# Fitting a minibinder to an S18 acetyltransferase

How can a small helical protein cover a surface where aromatic rings lie among charged side chains and exposed backbone? It must bury the rings without leaving polar groups short of partners. That is the problem posed by this site on ribosomal protein S18-alanine N-acetyltransferase from Kallipyga.

Target sequence, possibly one domain of the protein: MITGDRAIPGPILVQTRIRPMVREDLDRVLAIERQSFPYPWNRAFFEEELVENGRTTCLVSVYQGKVVGYYTAWHVAGESSLNKIGVDPDFRGQGIGSRLVEDFLASSFGRGSEDCFLEVAVNNVPALSLYEKFGFEKVGIRRNYYAQTGLDAYVMRKKRKEEA

Starting binder: SKTFEEREEEKEKQFEELFEELEKELEEAEEEEEEGESGLTVEEIRQQFKDLSMKYRIGLPIRKDAFNRLLEIEAFKKVYGDDDDQ

The two are predicted to dock like this:
């Protein structure tokens, strides 16, 4: 791979855009999900996240007409939660995941959330490091959160910053 | 003085109690044609499940497990199940 593992703002990242997820994206979203997670969400669960109610965000990253990443989030009572985030394995290491996290935070705080939350497996050191760089802090543990593995999850929070 | 874990367990208990009532309502909706009595439609049950999950901010694995329990009930599966279940 000529540029594979470096986090460079290369032609791929520059040519990606984020847009609302639509039902027609789900075949590609599920393909990424199944390649990325040992216990992937099923189609019905993604469809439930897509049901419009003013409290959810479902977005995709698109490169040359192809979905290469996605996230879903909830926004409830001044709190936002990042429920799922995935990046096509063939497109990792190019900043797509970081841009999706950045978009989640900007959108959440832009709509008035005071706190952003996520859960991450305690053994997922790369994801933990990434979220800490975005200013997330560990605030608790959910025991046996991942039923099939028995792994615990950290609950991480990023608070809205006060303007100085 | 409750810990984070104690507060989460309390929320999960409250959610589970109300979710079981929702499962019961779904089973009753499934039997509607036999008795002519109905409390909630399948779509209303789905909406209440989402509202309940958001209200208690239930962790994703618990919410996912509960949703899959609804998918085991035929009335819900017929509307919201995967196409390969045909």
């Amino acid at each position: 791979m000529i540029t594979g593992d470096r986090a460079i703002p290369g032609p791929i990242l520059v040519q990606t855009r984020i847009r609302p997820m639509v039902r027609e994206d789900l075949d590609r979203v599920l393909a990424i999900e199944r390649q990325s997670f040992p216990y992937p969400w099923n189609r019905a669960f993604f469809e439930e996240e897509l049901v419009e109610n003013g409290r959810t965000t479902c977005l995709v990253s698109v490169y040359q007409g192809k979905v290469v990443g996605y996230y879903t989030a909830w926004h409830v009572a001044g709190e936002s939660s990042l429920n799922k985030i995935g990046v096509d394995p063939d497109f990792r290491g190019q900043g797509i995941g970081s841009r999706l996290v950045e978009d989640f935070l900007a959108s959440s705080f832009g709509r008035g959330s005071e706190d952003c939350f996520l859960e991450v497996a305690v053994n997922n050191v790369p994801a933990l490091s990434l979220y800490e760089k975005f200013g997330f802090e560990k605030v608790g543990i959910r025991r046996n959160y991942y039923a099939q593995t028995g792994l615990d999850a950290y609950v991480m929070r990023k608070k809205r910053k006060e303007e100085a | 003085s409750k810990t984070f874990e104690e507060r989460e367990e309390e929320k999960e208990k409250q959610f589970e109690e109300l979710f079981e009532e929702l499962e019961k309502e779904l089973e009753e909706a499934e039997e509607e044609e036999e008795e002519g009595e109905s409390g909630l439609t399948v779509e209303e049950i789905r909406q209440q499940f989402k509202d309940l999950s958001m209200k208690y901010r239930i962790g994703l694995p618990i919410r996912k497990d509960a949703f899959n329990r609804l998918l085991e009930i035929e009335a819900f599966k017929k509307v919201y199940g995967d196409d390969d279940d045909q």

All structures and outcomes here reflect a computational prediction of the interface, with nothing measured at the bench. Each mutant alters the working design, the best binder so far, and is compared with it.

## 1. What happens on changing Lys64 to Tyr?

Predicted affinity increases greatly, and the substitution is kept. In binder helix 3, lysine touches target Phe45 and hydrogen-bonds to the Tyr39 backbone. Tyrosine lies against target Tyr39, Pro40, Trp41, Asn42 and Phe45, hydrogen-bonding to the Pro40 backbone and to both backbone and side chain of Asn42. A broad ring with a polar tip probably suits this mixed patch.

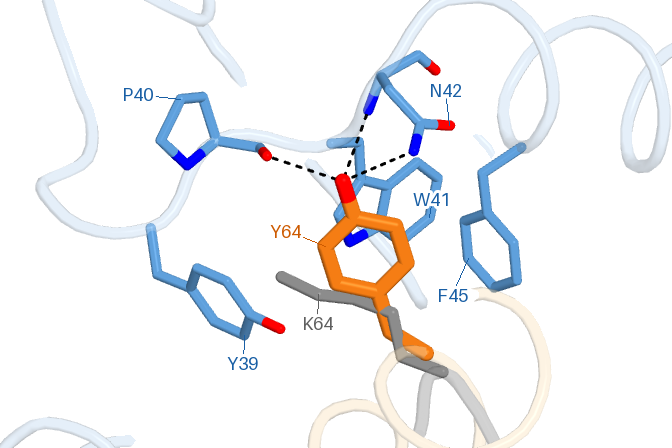
Lys64 to Tyr, with the old side chain gray, the new one orange, and target residues, including Pro40, Trp41 and Asn42, blue. Here and below, any dashes link polar atoms that lie close in one sampled model; only those that persist from model to model count as bonds in the text.

## 2. Does shortening Glu8 to Asp matter?

Computed binding holds about level, so Glu8 stays. Either acid forms a salt bridge from helix 1 to target Arg142, suggesting that this pairing tolerates a shorter reach.

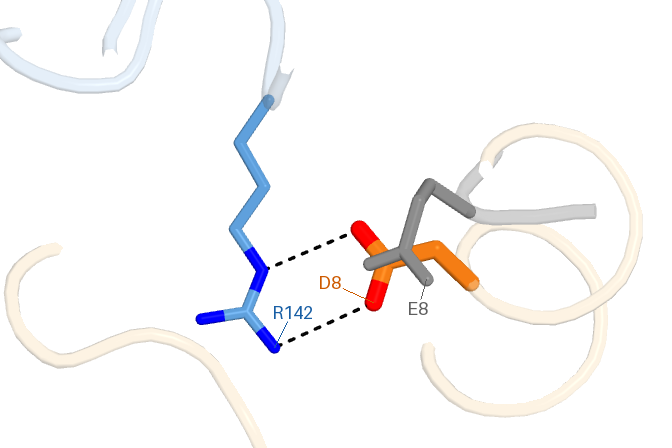
Glu8 to Asp beside target Arg142.

## 3. What comes of Pro61 to Gln?

The modelled interface improves, and this mutant becomes the working design. Near the start of helix 3, glutamine retains proline's contacts with target Tyr145 and Tyr146 and adds a backbone hydrogen bond to Tyr145. The backbone of binder Leu60 also gains one to target Glu119. The benefit may come from the backbone NH that proline lacks.

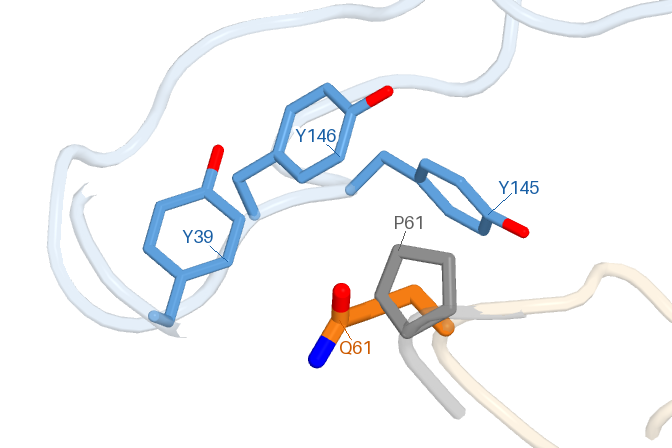
Pro61 to Gln with target Tyr39, Tyr145 and Tyr146.

## 4. How does Leu71 to Lys fare?

The modelled interaction gets much weaker, and leucine stays. Leu71, in helix 3, only grazes target Asn42 and Ala44, yet the lysine mutant cannot be placed reliably on the target. A charge may be unwelcome here, but such light contacts do not explain so large a loss.

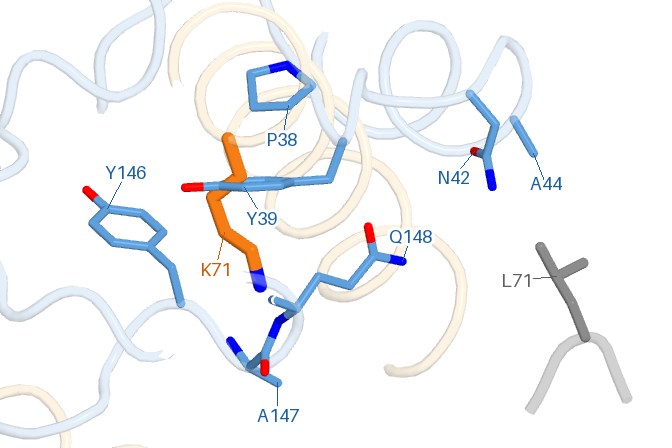
Leu71 to Lys, overlaid on the earlier design's pose, near target Asn42 and Ala44.

## 5. What about Glu5 to Ser, Met54 to Trp and Phe67 to Ile together?

Computed binding goes down sharply, and the mutant is dropped. In the working design, Glu5 hydrogen-bonds to the backbone of target Ile141, Met54 in helix 2 rests against target Arg55, Trp74 and Val76, and Phe67 covers target Ala44, Phe45 and Glu48. The mutant has no dependable bound arrangement. Tryptophan might crowd its neighbours and isoleucine might leave a gap, but this mutant cannot separate the effects.

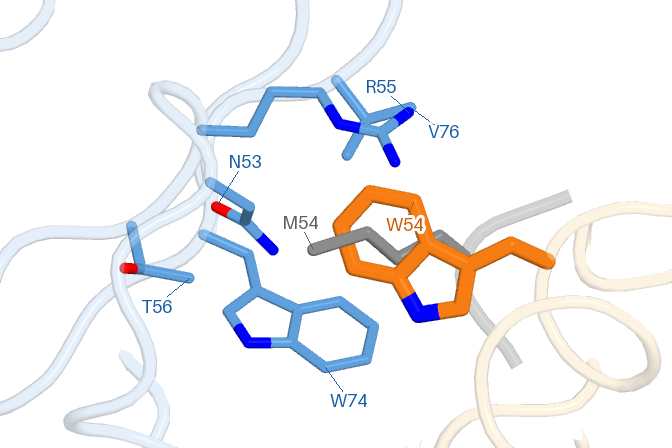
Met54 to Trp, overlaid on the earlier design's pose, near target Arg55, Trp74 and Val76.

## 6. What follows from Leu60 to Ala, Asp82 to Val and Gln86 to Asp?

Predicted affinity is essentially unchanged, and none is kept. Ala60 still touches target Trp41 and Asn83 but loses Phe45 and the backbone bond to Glu119. In the binder's tail, Val82 gives up aspartate's contact with target Arg43, while position 86 has no lasting partner either way. Binder Tyr80 gains contacts with target Ala44 and Glu48, perhaps offsetting the losses.

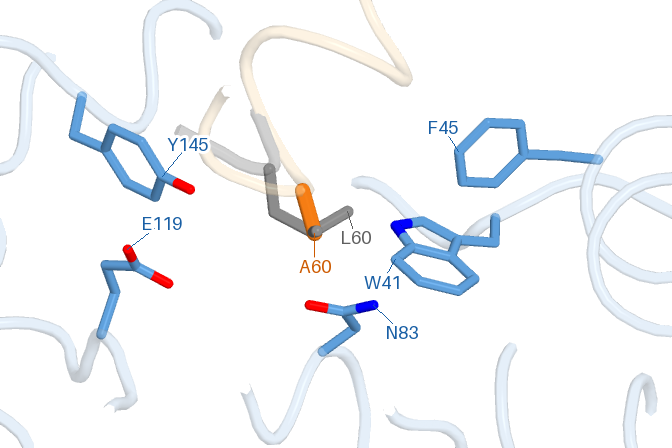
Leu60 to Ala among target Trp41, Phe45 and Asn83.

## 7. How do Glu12 to Arg, Asp51 to Glu and Leu60 to Pro combine?

The modelled interaction gets stronger, and all three are carried forward. Position 12 trades a salt bridge with target Arg142 for a hydrogen bond to the Arg143 backbone. Glu51 forms a salt bridge with target Arg55, which the shorter aspartate hardly reaches. Pro60 keeps target Trp41 and Asn83, though it loses Phe45 and the backbone bonds to Glu119 and Tyr145. No single substitution can be given the credit.

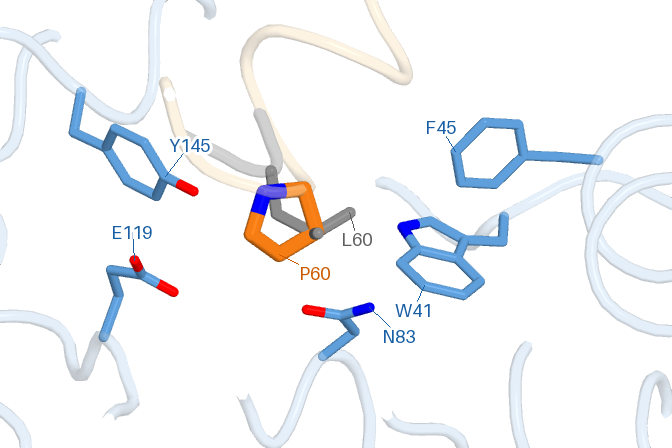
Leu60 to Pro with target Trp41, Asn83, Glu119 and Tyr145.

## 8. What is the effect of Tyr64 to Thr?

This mutant is inferior by the score, so tyrosine remains. Threonine touches target Trp41 and Phe45 but loses the packing and hydrogen bonds at Pro40 and Asn42. Its hydroxyl probably sits too close to the helix to stand in for tyrosine's.

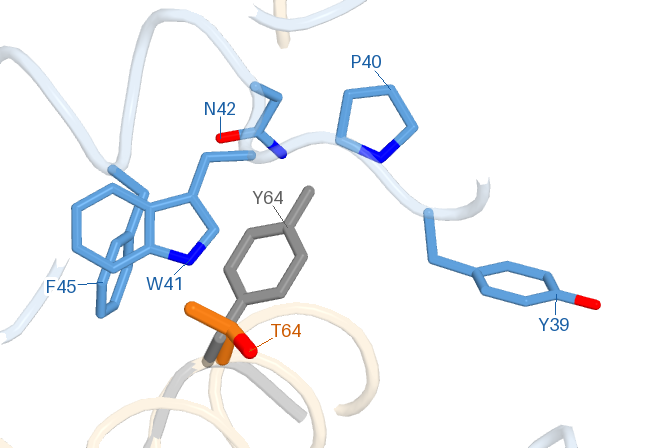
Tyr64 to Thr facing target Pro40, Trp41, Asn42 and Phe45.

## 9. Where do Ser53 to Ile, Arg63 to Pro and Tyr64 to Gln lead?

The modelled interface deteriorates badly, and the set is discarded. Ile53 touches target Trp74, as serine does. Pro63 also touches that ring but loses arginine's contact with target Phe45 and its salt bridge to Glu49. Gln64 engages only target Trp41. Both a disturbed helix 3 and the missing tyrosine ring could contribute.

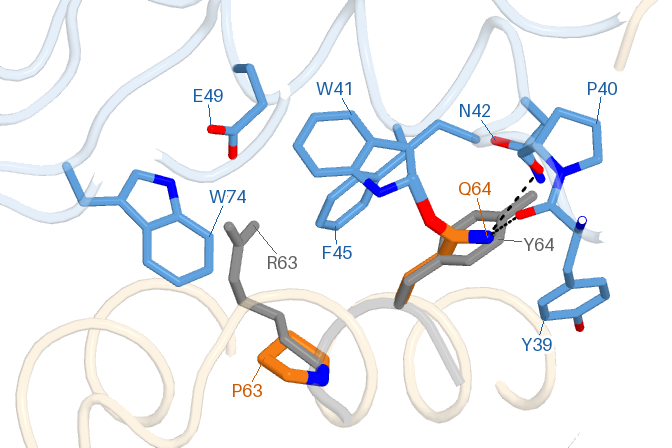
Tyr64 to Gln and Arg63 to Pro with target Trp41, Phe45, Glu49 and Trp74.

## 10. And Ser53 to Ile, Arg63 to Lys and Tyr64 to Gln?

Predicted affinity decreases steeply, and the working design stands. Lysine preserves arginine's contacts with target Phe45, Trp74 and Glu49, and Ile53 still meets Trp74. Gln64 reaches much of tyrosine's patch but misses target Asn42. The loss therefore needs no proline at position 63. Replacing Tyr64 is a plausible cause, though it is not isolated here.

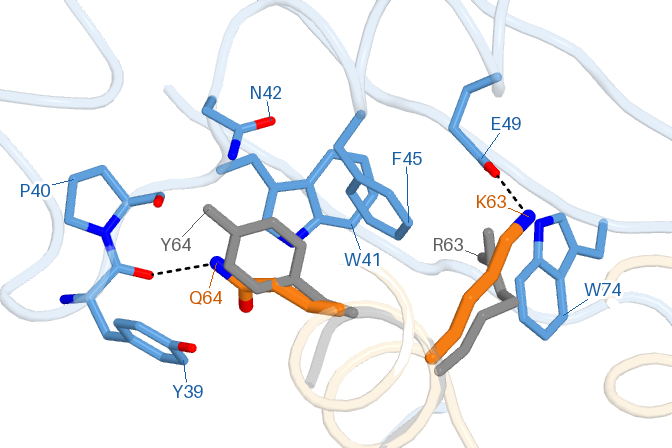
Tyr64 to Gln and Arg63 to Lys with target Asn42, Phe45, Glu49 and Trp74.

## 11. Does Glu5 to Asp make a difference?

The modelled interaction stays much the same, and Glu5 is retained. This helix 1 position exchanges a salt bridge to target Arg143 for contact with Gly140 and a hydrogen bond to the Ile141 backbone. Binder Phe4 gains packing while binder Arg12 loses its hydrogen bond, so the changes may cancel.

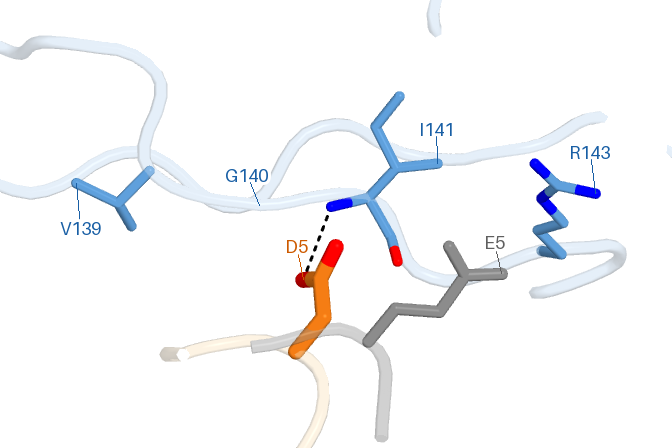
Glu5 to Asp near target Gly140, Ile141 and Arg143.

## 12. What does Phe67 to Ile do alone?

Computed binding goes down a long way, so phenylalanine stays. From helix 3, its ring spans target Ala44, Phe45 and Glu48, whereas isoleucine reaches only Phe45. Binder Tyr64 also loses a hydrogen bond to target Asn42. Hydrophobicity apparently needs the ring's breadth here, and this substitution could be enough to account for mutant 5.

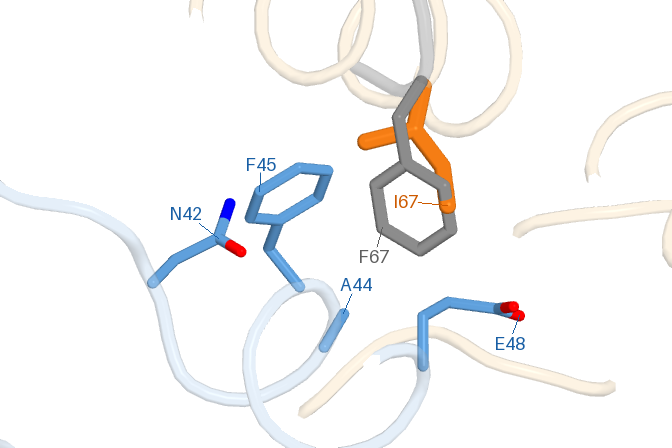
Phe67 to Ile against target Ala44, Phe45 and Glu48.

## 13. How does Arg63 to Pro fare by itself?

By the score it is far inferior, and it is set aside. Proline only brushes target Phe45 and Trp74 and cannot pair with Glu49. Binder Lys50 switches from target Glu48 to Glu49, and binder Phe67 loses Glu48 too. Unlike Pro60 at the start of helix 3, a proline further in may distort the helix.

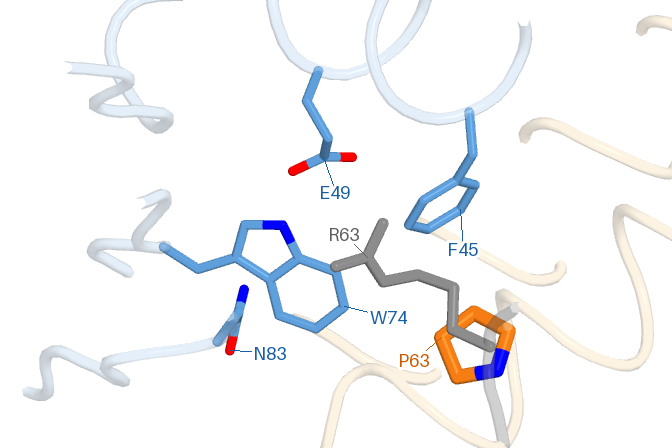
Arg63 to Pro with target Phe45, Glu49 and Trp74.

## 14. What results from Phe4 to Leu, Ser53 to Thr and Tyr80 to Glu?

The modelled interaction gets weaker, and none is adopted. Leu4 loses the ring's contacts with target Gly140 and Val155, and Thr53 loosens serine's contact with target Trp74. In helix 4, Tyr80 lies on target Ala44 and Glu48 and hydrogen-bonds to the latter, whereas Glu80 puts a negative charge beside that acid. Repulsion and lost packing may share the blame.

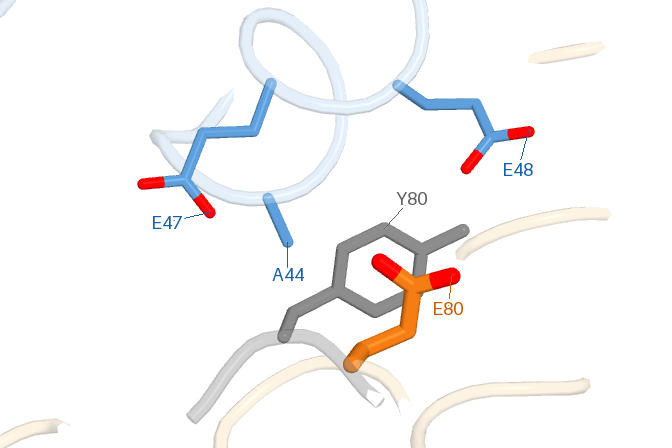
Tyr80 to Glu near target Ala44, Glu47 and Glu48.

## 15. What happens when Glu51 to Arg reverses a charge?

Predicted affinity hardly moves, and Glu51 stays. The salt bridge from helix 2 to target Arg55 disappears, and arginine finds no lasting partner. That bridge seems to contribute little, perhaps because water competes for both charges.

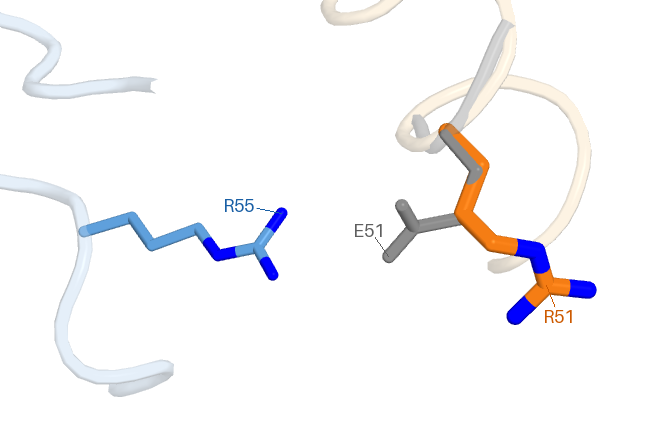
Glu51 to Arg beside target Arg55.

## 16. What comes of Arg63 to Gln?

Computed binding is about the same, so arginine is retained. Glutamine keeps target Trp74 but loses Phe45 and the bridge to Glu49, which binder Lys50 takes up. Lys50 does this in the proline mutant too, so proline's penalty more likely reflects its backbone or poor packing than the missing charge.

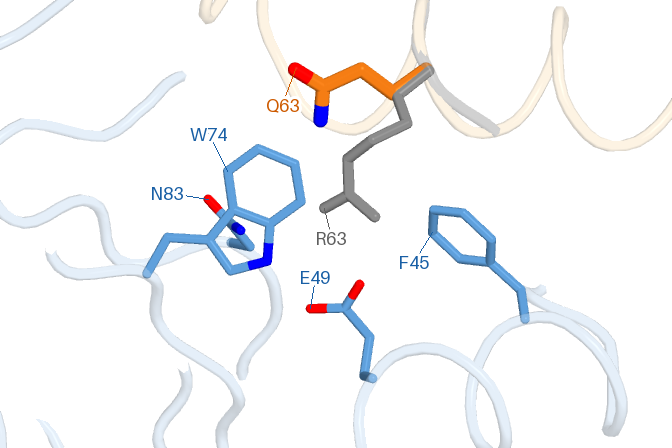
Arg63 to Gln with target Phe45, Glu49 and Trp74.

## Which design comes out best?

Mutant 7 does, with predicted affinity far above that of the starting binder. It carries Glu12 to Arg, Asp51 to Glu, Leu60 to Pro, Pro61 to Gln and Lys64 to Tyr, and its interface is modelled with confidence.

Final binder: SKTFEEREEEKRKQFEELFEELEKELEEAEEEEEEGESGLTVEEIRQQFKELSMKYRIGPQIRYDAFNRLLEIEAFKKVYGDDDDQ

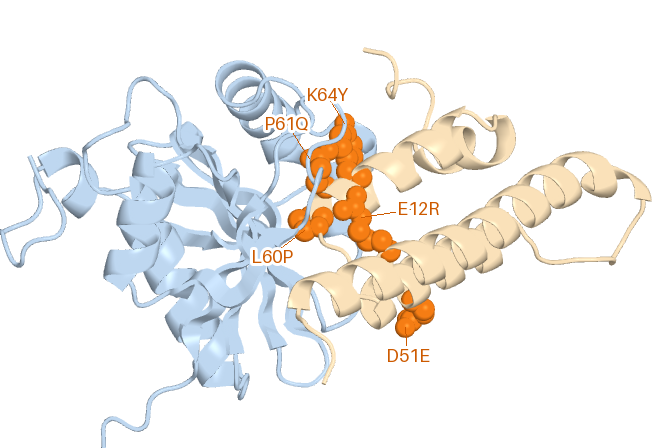
The final complex, with the target pale blue, the binder pale orange and side chains that differ from the start as orange spheres.

## What does this target want from a binder?

The predictions favor aromatic rings on helix 3: Tyr64 to pack and hydrogen-bond along the target's Pro40 to Asn42 loop, and Phe67 to cover target Ala44, Phe45 and Glu48. They also favor glutamine over proline at binder position 61, where the backbone can bond to target Tyr145. Binder Phe4 and Tyr80 look worth keeping, though they are only replaced in combination.

Individual salt bridges from binder positions 5, 51 and 63 appear dispensable, and position 8 accepts either acid. The predictions argue against smaller, nonaromatic side chains at 64 and 67, proline at 63, lysine at 71 and, less certainly, an acid facing target Glu48.